Student: The target is the phage gp6-like head-tail connector protein.

Target sequence: MDKEHIVNQVKLLIPNNNENPDYDKIIDFTVDKIMNDIANYCNIPIDELPNELSTVVVNMTVQAIKVNGFLDGESATNIQSLNEGDTSVTFKPMSDIYLALQGLNPITDNYTNILNNFRRLPE

Starting minibinder sequence: SEKIAEFEQMLEEVANQFRLLIKMYKKAEGNEEKRKQIRRQIIATMLFYIEVANELEKEEKKEQ

Predicted starting complex, target first:
Amino acid sequence: MDKEHIVNQVKLLIPNNNENPDYDKIIDFTVDKIMNDIANYCNIPIDELPNELSTVVVNMTVQAIKVNGFLDGESATNIQSLNEGDTSVTFKPMSDIYLALQGLNPITDNYTNILNNFRRLPE
Amino acid sequence: SEKIAEFEQMLEEVANQFRLLIKMYKKAEGNEEKRKQIRRQIIATMLFYIEVANELEKEEKKEQ
Repeated sequence: MDKEHIVNQVKLLIPNNNENPDYDKIIDFTVDKIMNDIANYCNIPIDELPNELSTVVVNMTVQAIKVNGFLDGESATNIQSLNEGDTSVTFKPMSDIYLALQGLNPITDNYTNILNNFRRLPE
Repeated sequence: SEKIAEFEQMLEEVANQFRLLIKMYKKAEGNEEKRKQIRRQIIATMLFYIEVANELEKEEKKEQ
């Protein structure tokens, strides 16, 4: 499975509209998390994951990012900003995103039947 | 364009997943719990197909 291809497809589905400075890192780390979780579930070395699972990886990555709001920005206005007419955008710190990824369980009932077709049994 | 070709490839890959899910659904005859899970996977796959198709449509409009 080609990670660079997956990252490019995820970027087509989630463009950096909010201009998050950590956009590339967030996508890269989320793809890594999803690929590792699928590899562990299937008992397949990550570099041997079948290309047939590439779309599963893309879909799971996009859903994880959107559901958890990893790329979301929040506009902040305070009393000092109102006096000057300024508005700022605040993004989640990478430390928070990294912790959320460590606790993420992305393999749900929606994916187990597809993944089971590729599972390798221990000998 | 390169983006359009990539979206078209995604649609083809999703179509292959539908073919797999349909085969699994037919084989699960008599197992309603497994069929229920497969129907949920089909729905999730359809939502992803729609998402990709919408992005393809947006990209095609940019090239007109």

Tutor: Every structure and every effect on binding here is a model's prediction, with no assay behind it.

Student: In the first trial, is the binder's E6P variant predicted to retain less affinity than the starting design?

Tutor: No, it retains about the same. Proline tends to strain a helix, but neither version has a reliable pose on the target, so there are no contacts to compare. The start remains the template, our best design so far.

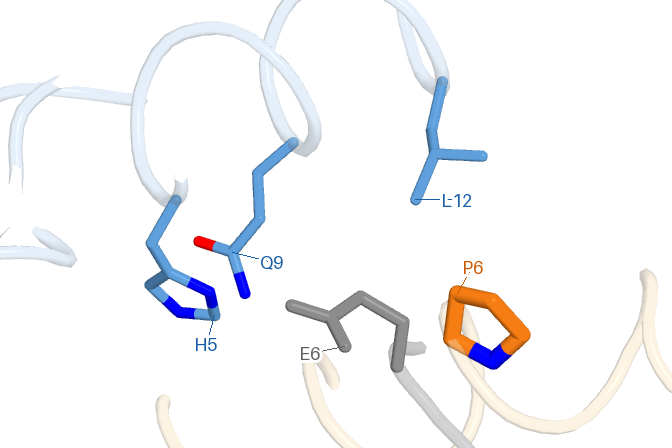
E6P near target H5, Q9 and L12, with the old side chain gray, the new one orange and target residues blue. Here and below, any dashes link polar atoms that lie close in one sampled model; only those that persist from model to model count as bonds in the text.

Student: Does E51D improve predicted binding?

Tutor: No, it's roughly neutral. Shortening this acidic side chain in the binder's second helix leaves the pose uncertain, and we keep E51.

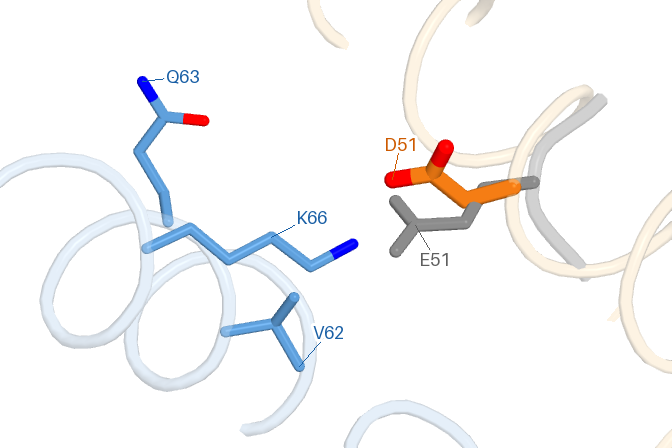
E51D with target V62, Q63 and K66.

Student: After M10H, does predicted binding go down?

Tutor: Yes, it goes down. Histidine makes this first-helix position more polar, but without a dependable pose for either version, contacts can't explain the loss.

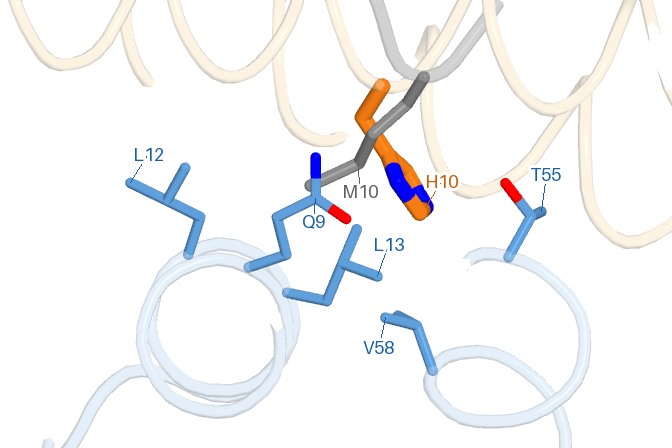
M10H with target Q9, L12, L13, T55 and V58.

Student: Is E55K expected to disrupt association with the target?

Tutor: No, association is essentially unaffected. Reversing this charge on the second helix doesn't settle the pose, and the template stays.

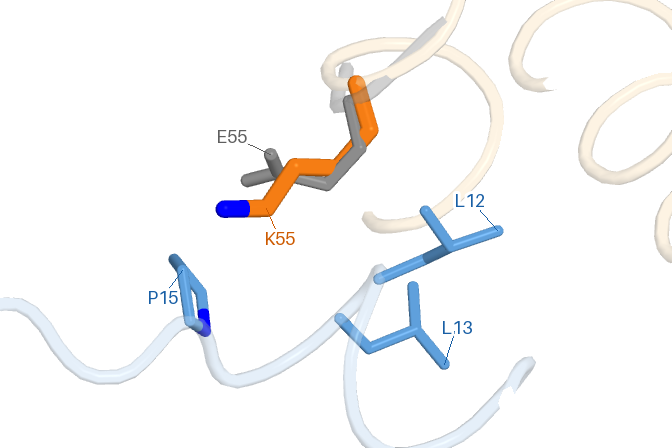
E55K with target L12, L13 and P15.

Student: With Q41D and E55A together, is the binder predicted to retain less affinity?

Tutor: No, it holds more, and a credible pose appears. Binder D41, in the second helix, rests against target Y111 and hydrogen-bonds to N113 and to the backbone of both. Binder A55 only grazes target L13. Either substitution could be responsible, and both enter the template.

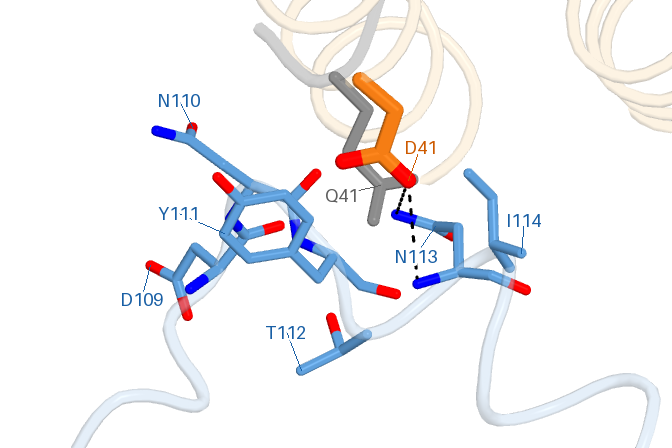
Q41D with target residues D109 through I114.

Student: Does D41I improve modelled binding?

Tutor: No, it's about neutral. Isoleucine gives up aspartate's hydrogen bonds and lies against target N110 and I114, while binder M24 shifts from target N117 to I114. Nonpolar contact may make up for the lost bonds, so a charge here doesn't seem essential. We keep D41.

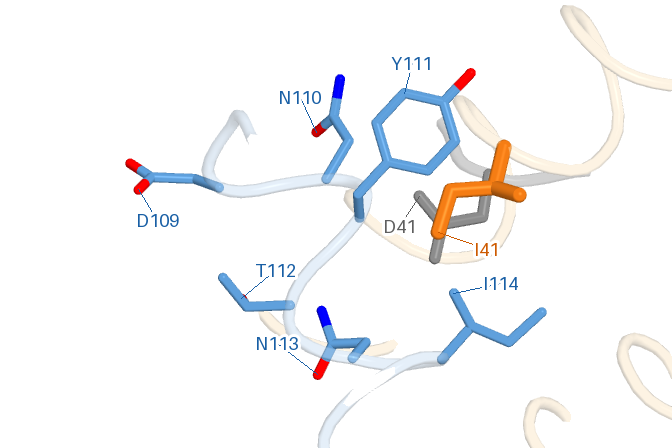
D41I with target residues D109 through I114.

Student: Does predicted binding drop after Q37E?

Tutor: No, it stays level. Either side chain on the second helix only brushes target N113, which probably explains why the added charge matters little. Q37 stays.

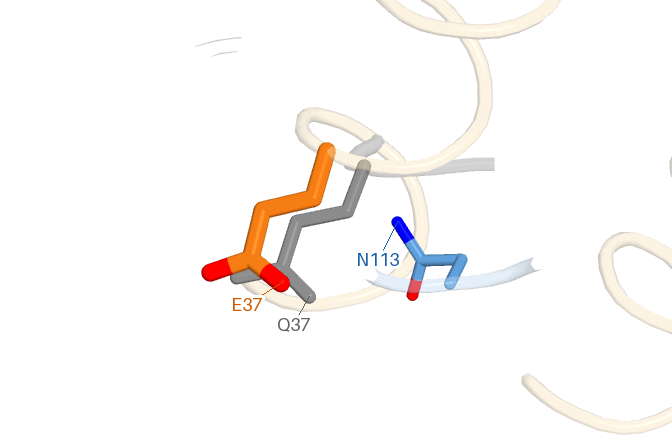
Q37E with target N113.

Student: Does V52Y disrupt the modelled association?

Tutor: Yes, severely. Binder V52, on the second helix, sits against target L13, and with tyrosine the design no longer has a trustworthy pose. I infer that the large ring doesn't fit where valine does.

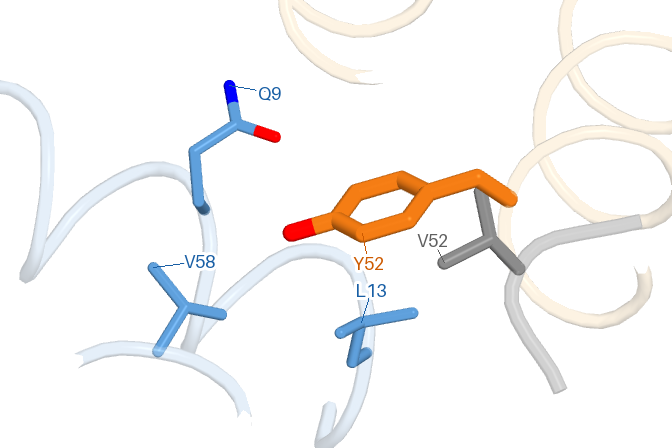
V52Y with target Q9, L13 and V58.

Student: Is the K34Q variant expected to retain less affinity than the template?

Tutor: No, about the same. Binder K34, in the second helix, hydrogen-bonds to target N113, whereas glutamine hardly reaches it. That bond appears dispensable, though the template keeps K34.

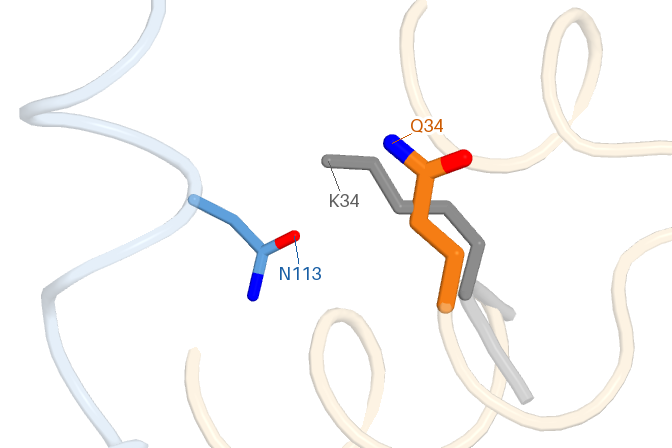
K34Q with target N113.

Student: Does M10L improve predicted binding?

Tutor: Yes, and it joins the template. Leucine touches target Q9 and L13 just as methionine does, but being less flexible it may seat the first helix better. Along that helix, binder E13 gains hydrogen bonds to target H5 and Q9, and binder Q17 now hydrogen-bonds to target T55, while binder E6 lets go of Q9.

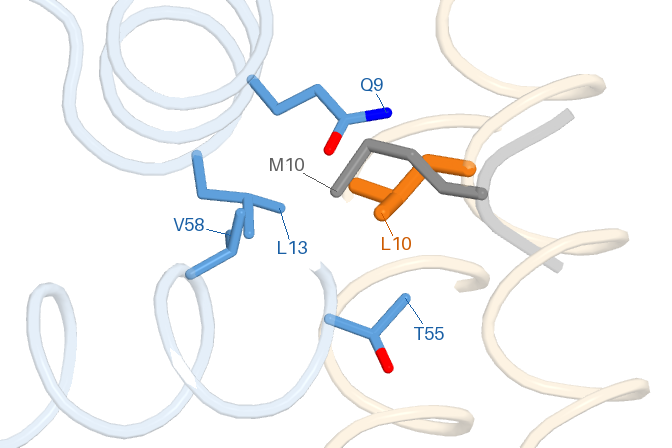
M10L with target Q9, L13, T55 and V58.

Student: After E13K, does computed binding go down?

Tutor: Yes, it goes down. The binder's glutamate accepts hydrogen bonds from target H5 and Q9, while lysine abandons them and leans on target T55. Binder L20 also loses target F118. This spot seems to suit an acceptor, so we keep E13.

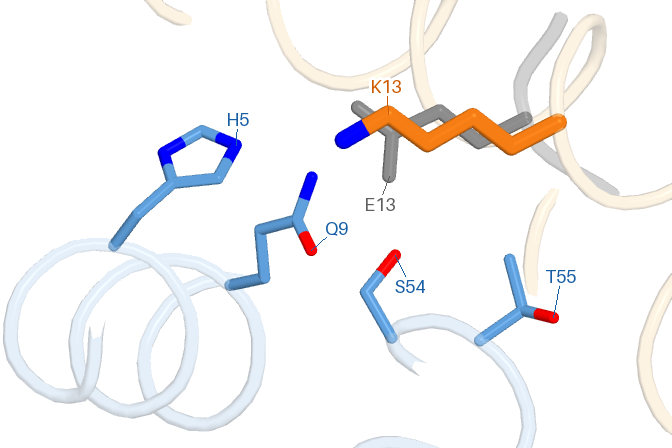
E13K with target H5, Q9, S54 and T55.

Student: Is F7W predicted to disrupt association?

Tutor: Yes, association is weakened. Binder F7, early in the first helix, lies against target L12, and with tryptophan the pose becomes uncertain. The bigger ring system may be hard to accommodate.

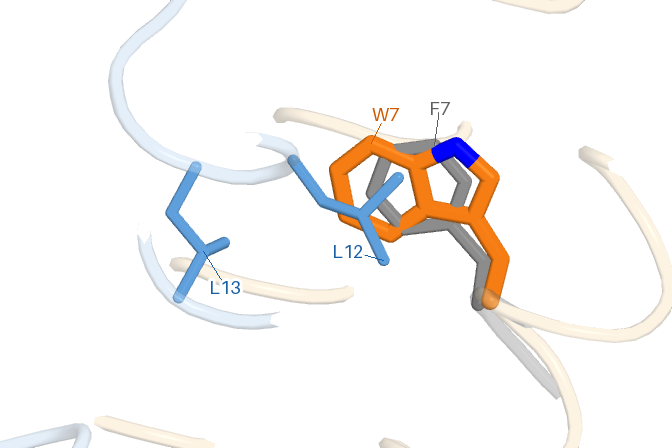
F7W with target L12 and L13.

Student: Does the F48Y variant retain less predicted affinity?

Tutor: Yes, far less. Binder F48 reaches from the second helix to target L13, V58 and N59, and tyrosine leaves no reliable pose. The only addition is a hydroxyl, which is probably crowded or short of a partner in this largely nonpolar spot.

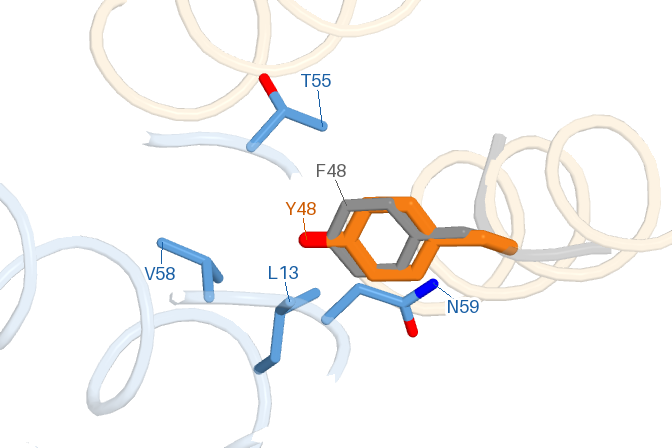
F48Y with target L13, T55, V58 and N59.

Student: Is Q17L expected to improve binding?

Tutor: Yes, and we carry it forward. In the first helix, glutamine hydrogen-bonds to target T55 and touches I114. Leucine trades that bond for nonpolar contact with target V56, while keeping I114. Binder A44 and T45 also engage target Y111. Covering a hydrophobic patch seems worth more here than the polar bond.

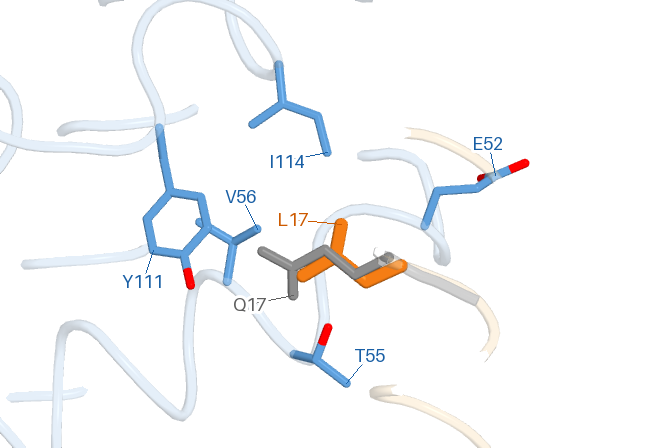
Q17L with target E52, T55, V56, Y111 and I114.

Student: Does predicted binding fall after D41E?

Tutor: No, it goes up, and E41 enters the template. In the outgoing template, aspartate touches target Y111 and hydrogen-bonds to its backbone. Glutamate lies against Y111 and N113 and bonds to the backbone of T112, N113 and I114. These begin a target helix, where exposed backbone NH groups welcome a carboxylate, so the extra length probably lets it cap that helix. Binder V14 and L17 also settle onto target T55, though L17 leaves I114.

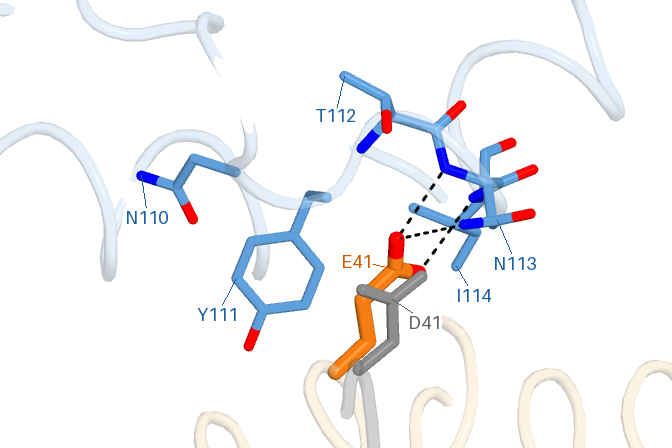
D41E with target residues N110 through I114.

Student: Does F7V disrupt the computed association?

Tutor: Yes, greatly. Valine still touches target L12, so the local contact doesn't account for the size of the loss. Farther off, binder M24 loses target N117 and binder A44 loses target Y111. With tryptophan also faring worse, phenylalanine's size and shape may help position the binder.

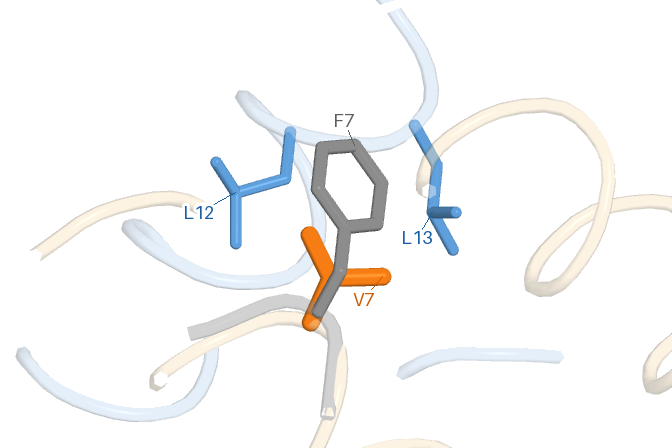
F7V with target L12 and L13.

Student: With E13Y and V52L together, is the binder predicted to retain less affinity?

Tutor: Yes, much less. Binder Y13 gives up the hydrogen bonds to target H5 and Q9 and rests on target N51 and S54. Binder L52 still meets target L13, but binder L10, L17 and L20 lose target L13, V56 and I114, respectively. Both positions have shown sensitivity, so I can't divide the blame.

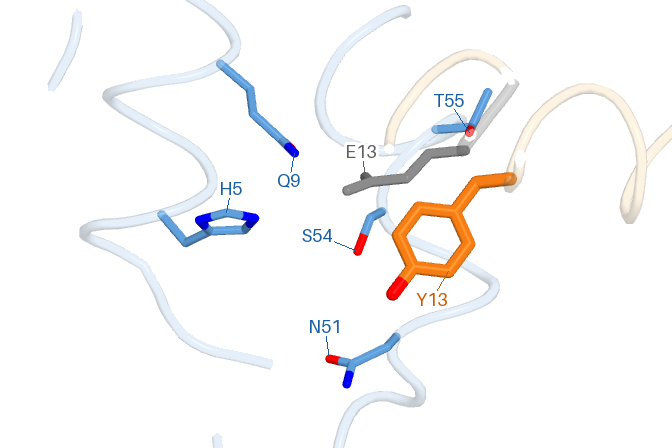
E13Y with target H5, Q9, N51, S54 and T55.

Student: Does L10N improve modelled binding?

Tutor: No, it makes it far worse. Asparagine hydrogen-bonds to target Q9 and T55 but loses leucine's contact with target L13, and binder E13 loses its bond to Q9. The new bonds seem a poor exchange for nonpolar packing, which fits the earlier loss with histidine.

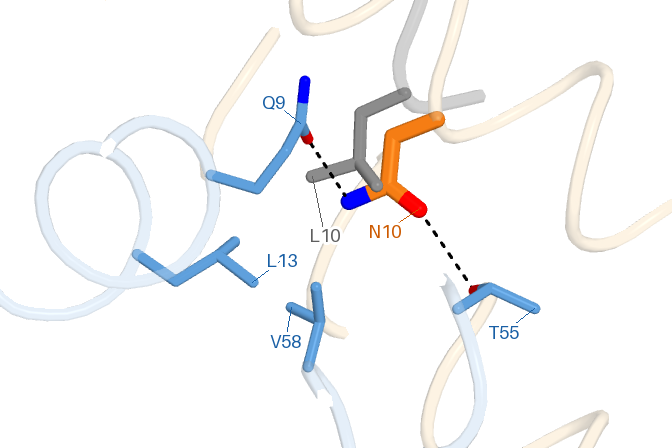
L10N with target Q9, L13, T55 and V58.

Student: After L10F, does predicted binding go down?

Tutor: No, it stays about level. Phenylalanine keeps target Q9 and L13 and also reaches V58. Losses elsewhere, including binder E51's hydrogen bond to target Q63, may offset that. The position apparently tolerates a larger hydrophobic side chain, but L10 stays.

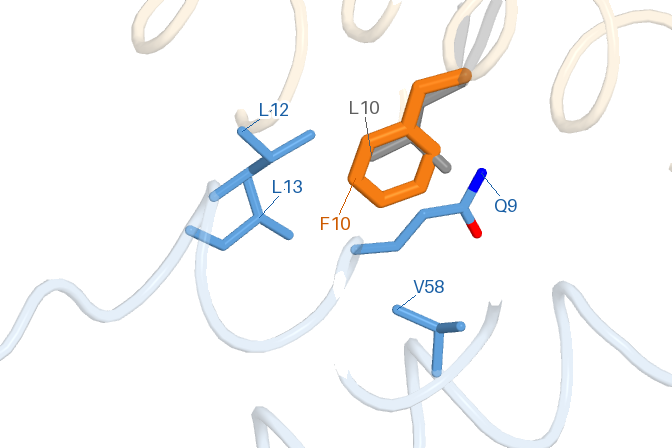
L10F with target Q9, L12, L13 and V58.

Student: Which design comes out best overall?

Tutor: The template carrying M10L, Q17L, Q41E and E55A, with position 41 reached by way of aspartate. It is predicted to bind far better than the start, and its interface is modelled with confidence.

Final sequence: SEKIAEFEQLLEEVANLFRLLIKMYKKAEGNEEKRKQIRREIIATMLFYIEVANALEKEEKKEQ

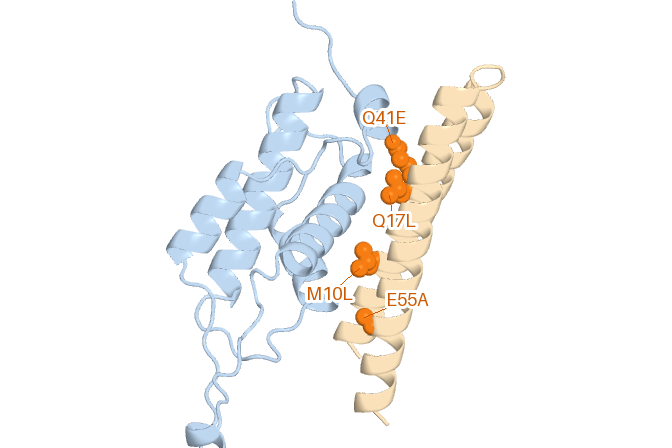
The final complex, with the target pale blue, the binder pale orange and side chains that differ from the start as orange spheres.

Student: What does this target want from a binder?

Tutor: The predictions favor a well-fitted hydrophobic face across both binder helices. Around target L12 and L13, that means phenylalanine at binder position 7, leucine or phenylalanine at 10, valine at 52, and phenylalanine at 48, which also covers target T55, V58 and N59. Leucine at binder position 17 suits target T55 and V56. Binder L20, L21 and M24 extend the face over target I114, though no trial varies them.

For polar contacts, they favor glutamate at binder position 13, facing target H5 and Q9, and at 41, meeting the backbone of target T112 through I114. Binder E51 also forms a salt bridge with target K66, but its worth in this pose is untested. Binder positions 34 and 37 look tolerant, and A55 is never assessed alone.

The predictions argue against polar residues at binder position 10, lysine at 13, tryptophan or valine at 7, and tyrosine at 48 or 52. They favor preserving the close nonpolar fit and adding hydrogen bonds where those don't displace it.